# Designing a nanobody against EthD

The target is the ethyl tert-butyl ether degradation protein EthD from Nectriaceae.

Target sequence: MPANTTILYPKLRDDAWFDLDYYVSKHMALVADKWAPFGLLNWQVLKFVADDGHEPEYSIGAFCTWESLEGAKEAISSPESKIIFQDIVNFSSIKPLHMMATIEGGASVGQ

Starting nanobody, numbered sequentially along the chain: EVQLVESGGGLVQAGGSLRLSCVASGISIEDSVLAWYRQPPGNERDWVATIFDENIYYADSVKGRFTVSRDNAKNTLYLQMNSLEPEDTATYYCWDIFNDIWGQGTLVTVSS

In silico complex, binder last:
Amino acid sequence: MPANTTILYPKLRDDAWFDLDYYVSKHMALVADKWAPFGLLNWQVLKFVADDGHEPEYSIGAFCTWESLEGAKEAISSPESKIIFQDIVNFSSIKPLHMMATIEGGASVGQ
Amino acid sequence: EVQLVESGGGLVQAGGSLRLSCVASGISIEDSVLAWYRQPPGNERDWVATIFDENIYYADSVKGRFTVSRDNAKNTLYLQMNSLEPEDTATYYCWDIFNDIWGQGTLVTVSS
Repeated sequence: MPANTTILYPKLRDDAWFDLDYYVSKHMALVADKWAPFGLLNWQVLKFVADDGHEPEYSIGAFCTWESLEGAKEAISSPESKIIFQDIVNFSSIKPLHMMATIEGGASVGQ
Repeated sequence: EVQLVESGGGLVQAGGSLRLSCVASGISIEDSVLAWYRQPPGNERDWVATIFDENIYYADSVKGRFTVSRDNAKNTLYLQMNSLEPEDTATYYCWDIFNDIWGQGTLVTVSS
């Protein structure tokens, strides 16, 4: 049963920082390399935009699709995840929200 | 210095219960990703459960029988093991994934 993991980073305050270029180019490549054997299928990193002048409460989101929820759980809990978690200091001073979900629907529309 | 110390293991009959503790020092457990692993005699370590923020994940073999909790004030992670089976016999370890620190382990023996 396909699944999703969702990571949301809060908007930055004062001394907090987040290196988006490193995250996309280095960290997510590491994630893909280590978690592909557990069924990671794809990932997207989103930079949330202001709506009518209101800054969103979260600035960055990462969304991963997995072959199964079991694979996602095993990946996070595995020894292979050590290097992924140790890499966080290279791009973020802030703690994200982390959630797992089952995918209850989806389709490609048009081409 | 980061340390994890497990306790609570022992000998128990099948169907019984045990509560394991993992006391942390040098880190705050609420800010880490923590796991319970077990190593059956003569085998590799097997994943049991992981706590990450407010989410707790269990291996299929222990779902419904084992419960993870933590007490942030005591900086302690717990594993409540119910309906124990001989197959649960193993040395149980807690693991701080963020810091890559393992405890020394606590032996659980489940007799039939």

All structures here are computer models, and the effects on binding are predicted from them rather than measured.

## Step 1: N55D

Binder N55, in CDR2, hydrogen-bonds to the backbone of target H98. What does N55D do?

Prediction: Binding is predicted to be impaired, so the starting design remains the reference. No reliable pose emerges. Aspartate adds a negative charge and lacks the amide's hydrogen-bond donor, and either could matter.

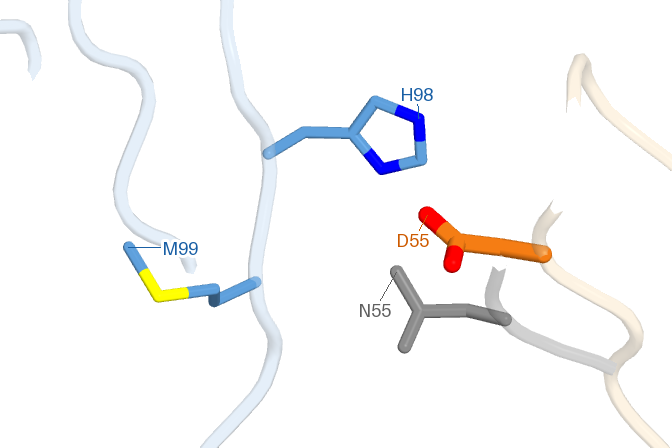
N55D, with the old side chain in gray, the new one in orange and target H98 and M99 in blue. Only one of the repeated predictions is pictured each time, with dashes for its possible hydrogen bonds; the description keeps to bonds found in a majority of the models.

## Step 2: W95T

In CDR3, binder W95 rests against target S78 and P79. How does W95T fare?

Prediction: Predicted affinity is lower, and the change is dropped. The binder's placement is uncertain, but threonine is probably too small to cover the same surface.

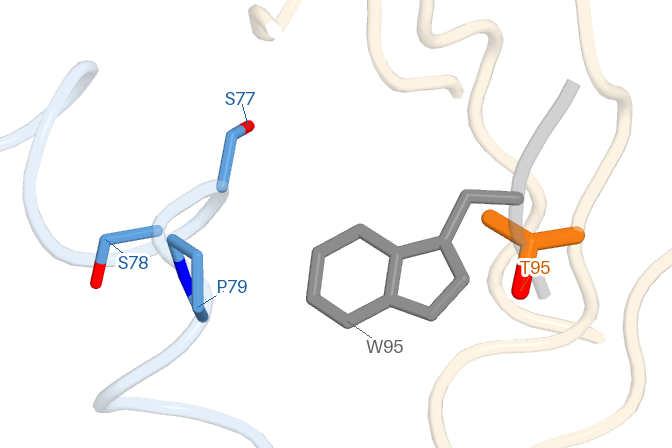
W95T beside target S77, S78 and P79.

## Step 3: T50H

Binder T50, in CDR2, hydrogen-bonds to target S77. What follows from T50H?

Prediction: The variant is expected to be a weaker binder and is set aside. Its contacts are unresolved, though a ring may not fit where the small hydroxyl group reached S77.

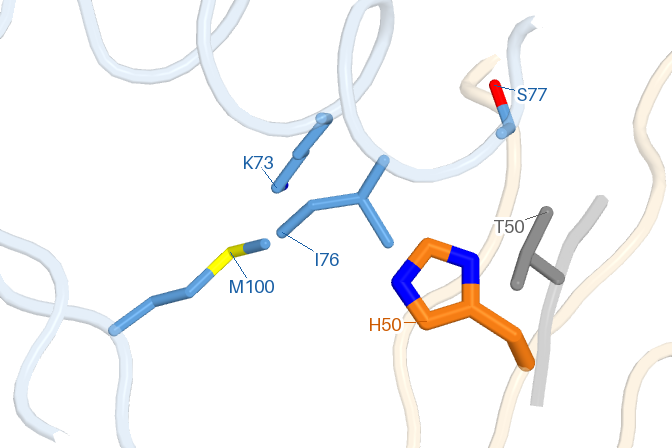
T50H with target K73, I76, S77 and M100.

## Step 4: F98K

Binder F98, in CDR3, lies against target F85. What happens when F98K replaces the ring with a flexible, charged chain?

Prediction: The change is predicted to improve binding and enters the reference. K98 still touches F85 and adds a backbone hydrogen bond to target Q86, while binder I97 gains contact with target S81. Lysine may let the loop settle more closely.

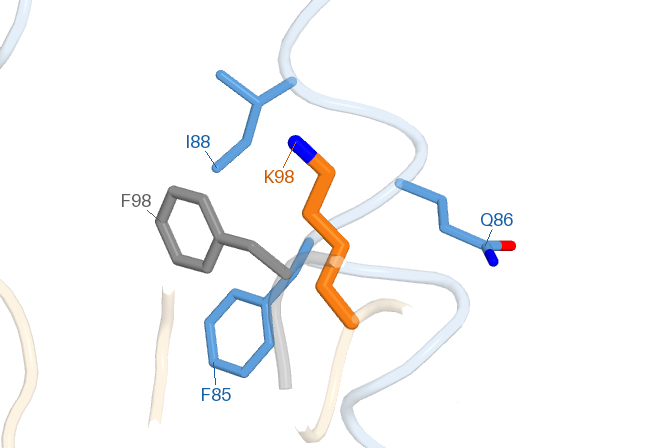
F98K near target F85, Q86 and I88.

## Step 5: D100E

Binder D100, in CDR3, sits against target K82 and forms a salt bridge with it. What is the effect of lengthening it with D100E?

Prediction: Predicted affinity is much lower, so D100 stays. No dependable pose is found. The charge is unchanged, which suggests that side-chain length matters.

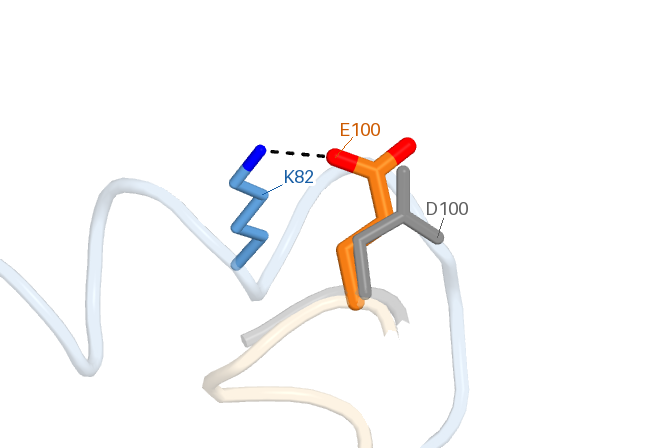
D100E next to target K82.

## Step 6: I97D

Binder I97, in CDR3, touches target S77, S81 and F85. How does I97D affect binding?

Prediction: It is predicted to impair binding severely and is discarded. The model cannot place this variant reliably. Burying a charge against F85 is probably costly.

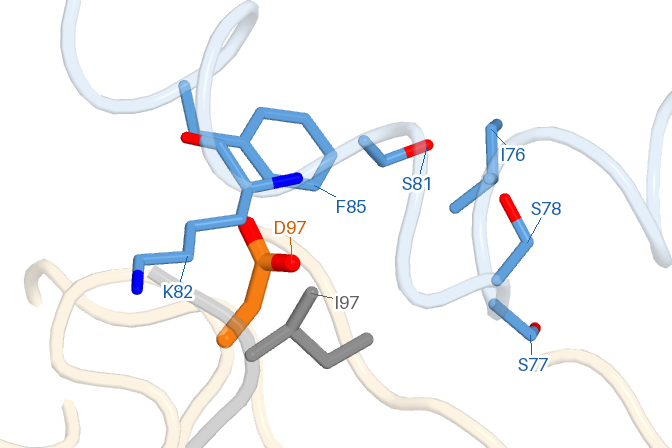
I97D laid onto the earlier pose, with target S77, S81 and F85.

## Step 7: Y57R

Binder Y57, in CDR2, contacts target K73 and M100 and hydrogen-bonds to target H98. What does Y57R bring?

Prediction: A far weaker binder is expected, and the reference stands. The pose is uncertain, but arginine could be repelled by K73.

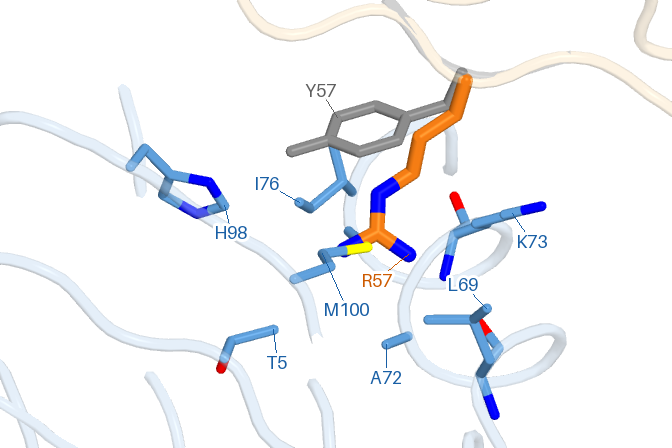
Y57R laid onto the earlier pose, with target K73, I76, H98 and M100.

## Step 8: Y57S

What if Y57S puts a small polar residue where binder Y57 meets target K73, H98 and M100?

Prediction: Predicted affinity is much lower, and serine is rejected. No clear pose results. The change probably removes too much nonpolar surface.

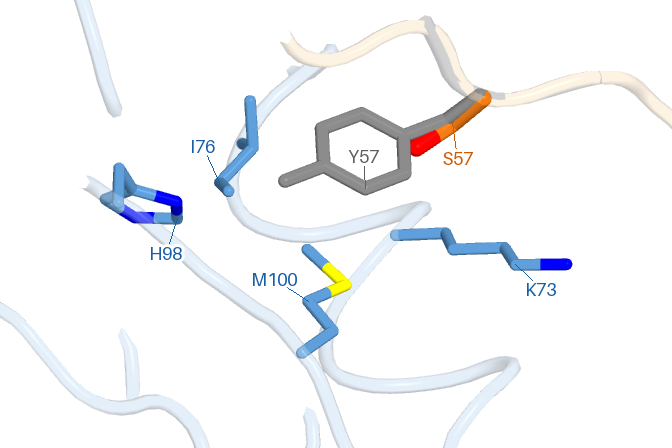
Y57S laid onto the earlier pose, with target K73, I76, H98 and M100.

## Step 9: Y57I

Y57I offers target K73, H98 and M100 a branched hydrocarbon in place of the same tyrosine. How does it compare?

Prediction: This variant is expected to be a stronger binder and becomes the reference, retaining K98. I57 loses the hydrogen bond but nestles against target K73, I76 and M100, suggesting that nonpolar fit matters more here.

Elsewhere, binder F52 trades target F85 for I76, and binder N55 and K98 gain packing against target H98 and Q86, respectively. Binder D53 loses its salt bridge to target K95.

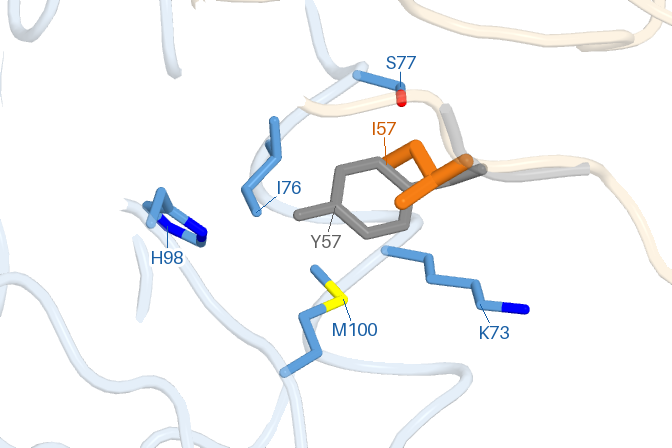
Y57I among target K73, I76, H98 and M100.

## Step 10: N55D

Binder N55 now lies against target H98 as well as bonding to its backbone. What does N55D do in this setting?

Prediction: It is predicted to impair binding greatly and is left out. D55 only grazes target H98 and M99, and binder Y58 loses its backbone hydrogen bond to target K73. Besides lacking a donor, aspartate may sit poorly beside the binder's acidic D53 and E54.

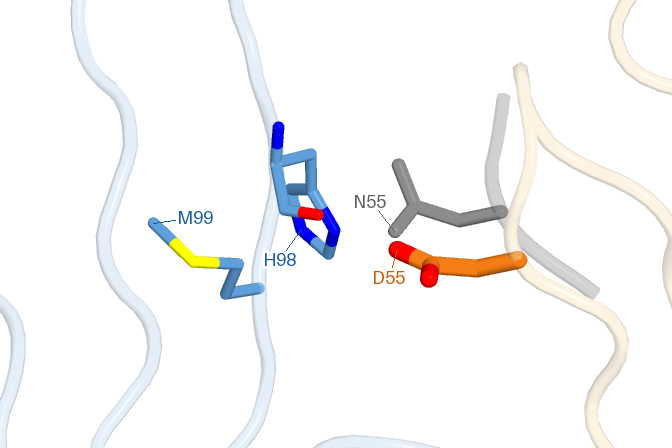
N55D beside target H98 and M99.

## Step 11: D100Y

Binder D100 pairs with target K82. How does the aromatic replacement D100Y fare?

Prediction: Predicted affinity is far lower, and D100 is kept. No trustworthy pose appears, plausibly because tyrosine adds bulk and cannot form the salt bridge.

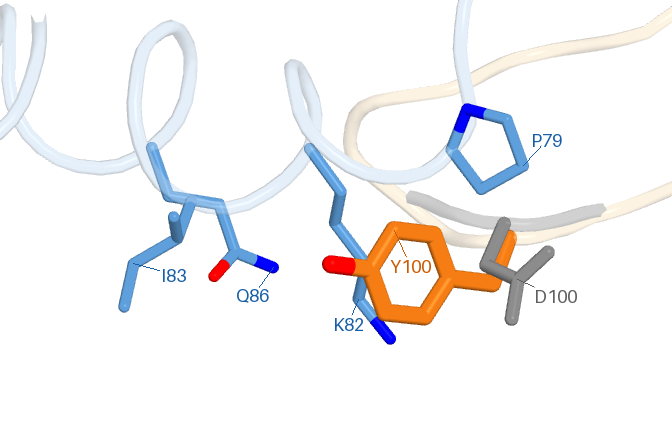
D100Y laid onto the earlier pose, with target P79, K82, I83 and Q86.

## Step 12: I57Q

Binder I57 touches target K73, I76 and M100. What comes of I57Q?

Prediction: The variant is expected to be a much weaker binder, so I57 remains. Its placement is unresolved. Like arginine and serine, glutamine seems too polar for this patch.

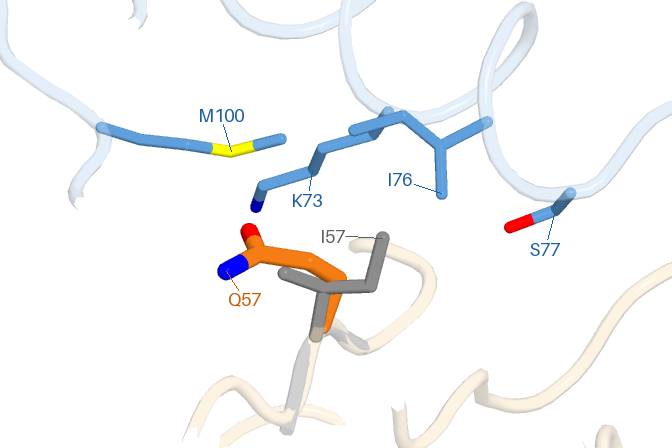
I57Q laid onto the earlier pose, with target K73, I76, S77 and M100.

## Step 13: N55T

Binder N55 touches target H98 and bonds to its backbone. What happens when N55T swaps the amide for a hydroxyl?

Prediction: Predicted affinity is essentially unchanged, and the reference keeps N55. T55 packs less against H98 but preserves the hydrogen bond, so its hydroxyl apparently stands in for the amide.

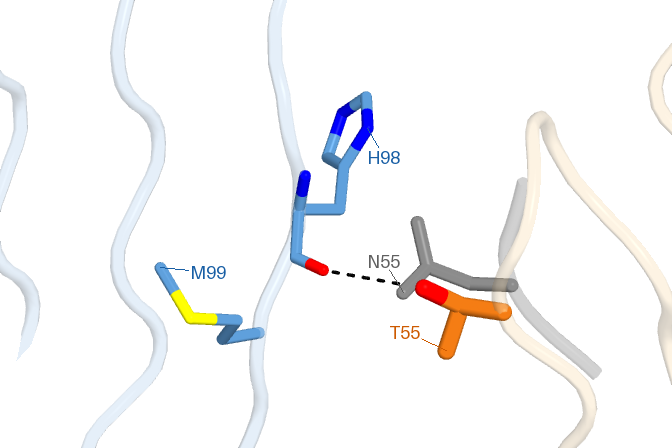
N55T near target H98 and M99.

## Step 14: F52V

Binder F52, in CDR2, leans on target I76 and H98. What is the effect of F52V?

Prediction: The change is predicted to impair binding sharply and is dropped. The model settles on no reliable pose. Valine is nonpolar but probably too short to fill the ring's space.

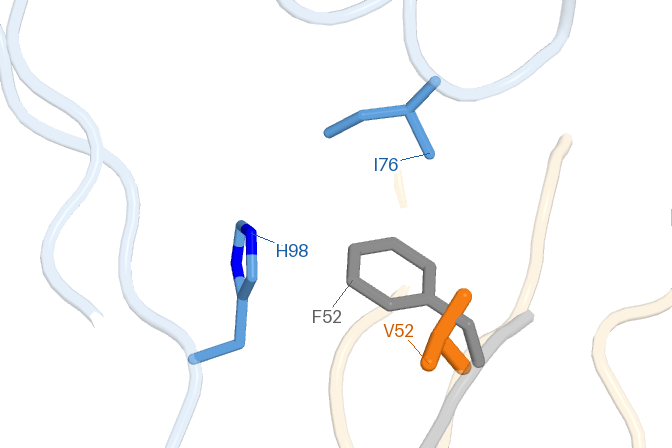
F52V laid onto the earlier pose, with target I76 and H98.

## Step 15: K98F

Binder K98 contacts target F85 and Q86, with a backbone hydrogen bond to the latter. What if K98F restores the original residue?

Prediction: Predicted affinity is much lower, so K98 stays. The pose is uncertain. The direction agrees with step 4, though the contacts do not explain the larger effect.

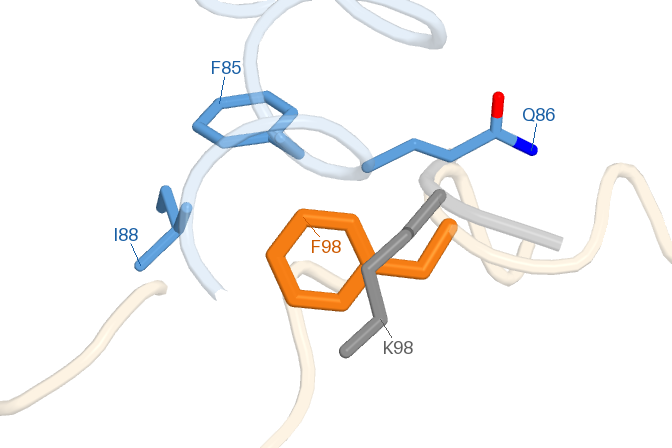
K98F laid onto the earlier pose, with target F85, Q86 and I88.

## Step 16: K98M

K98M puts a flexible, neutral chain where binder K98 meets target F85 and Q86. How does it compare?

Prediction: A far weaker binder is expected, and the reference holds. No dependable pose emerges. Flexibility alone seems insufficient, and lysine's charge may matter, although K98 has no modelled salt bridge to the target.

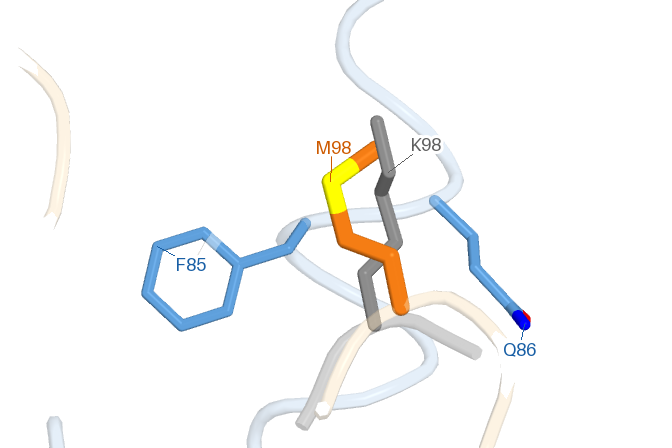
K98M beside target F85 and Q86.

## Step 17: N55L

Binder N55 rests on target H98 and hydrogen-bonds to its backbone. What does the nonpolar change N55L do?

Prediction: Predicted affinity is higher, and the change is kept. L55 lies against target H98 and M100, while binder E54 now bonds to the H98 backbone. Binder D53 regains its salt bridge to target K95, and binder F52 shifts from target I76 to F85. Leucine probably helps by adding nonpolar contact while its neighbor supplies the hydrogen bond.

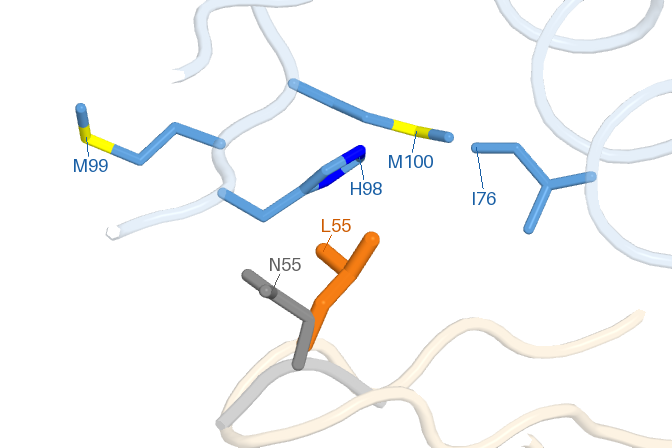
N55L with target I76, H98, M99 and M100.

## The final design

The best design combines N55L, Y57I and F98K. Its interface is modelled with confidence, and it is expected to be a far stronger binder than the starting nanobody.

Final sequence: EVQLVESGGGLVQAGGSLRLSCVASGISIEDSVLAWYRQPPGNERDWVATIFDELIIYADSVKGRFTVSRDNAKNTLYLQMNSLEPEDTATYYCWDIKNDIWGQGTLVTVSS

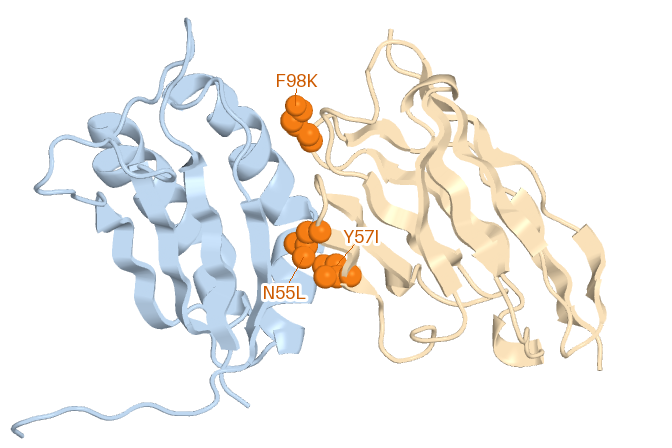
The final complex, with the target in pale blue, the binder in pale orange and the changed side chains as orange spheres.

## What this target wants from a binder

In CDR2, the predictions favor leucine at 55 and isoleucine at 57, covering target K73, H98 and M100. They also favor a large ring at 52, threonine at 50 facing target S77, and a hydrogen bond from the loop to the target H98 backbone.

In CDR3, they favor tryptophan at 95 over target S78 and P79, nonpolar isoleucine at 97 against target F85, lysine at 98 beside target F85 and Q86, and a short acid at 100 paired with target K82.

On the binder, the predictions argue against shrinking 52 or 95, histidine at 50, aspartate at 55 or 97, strongly polar residues at 57, phenylalanine or methionine at 98, and longer side chains at 100.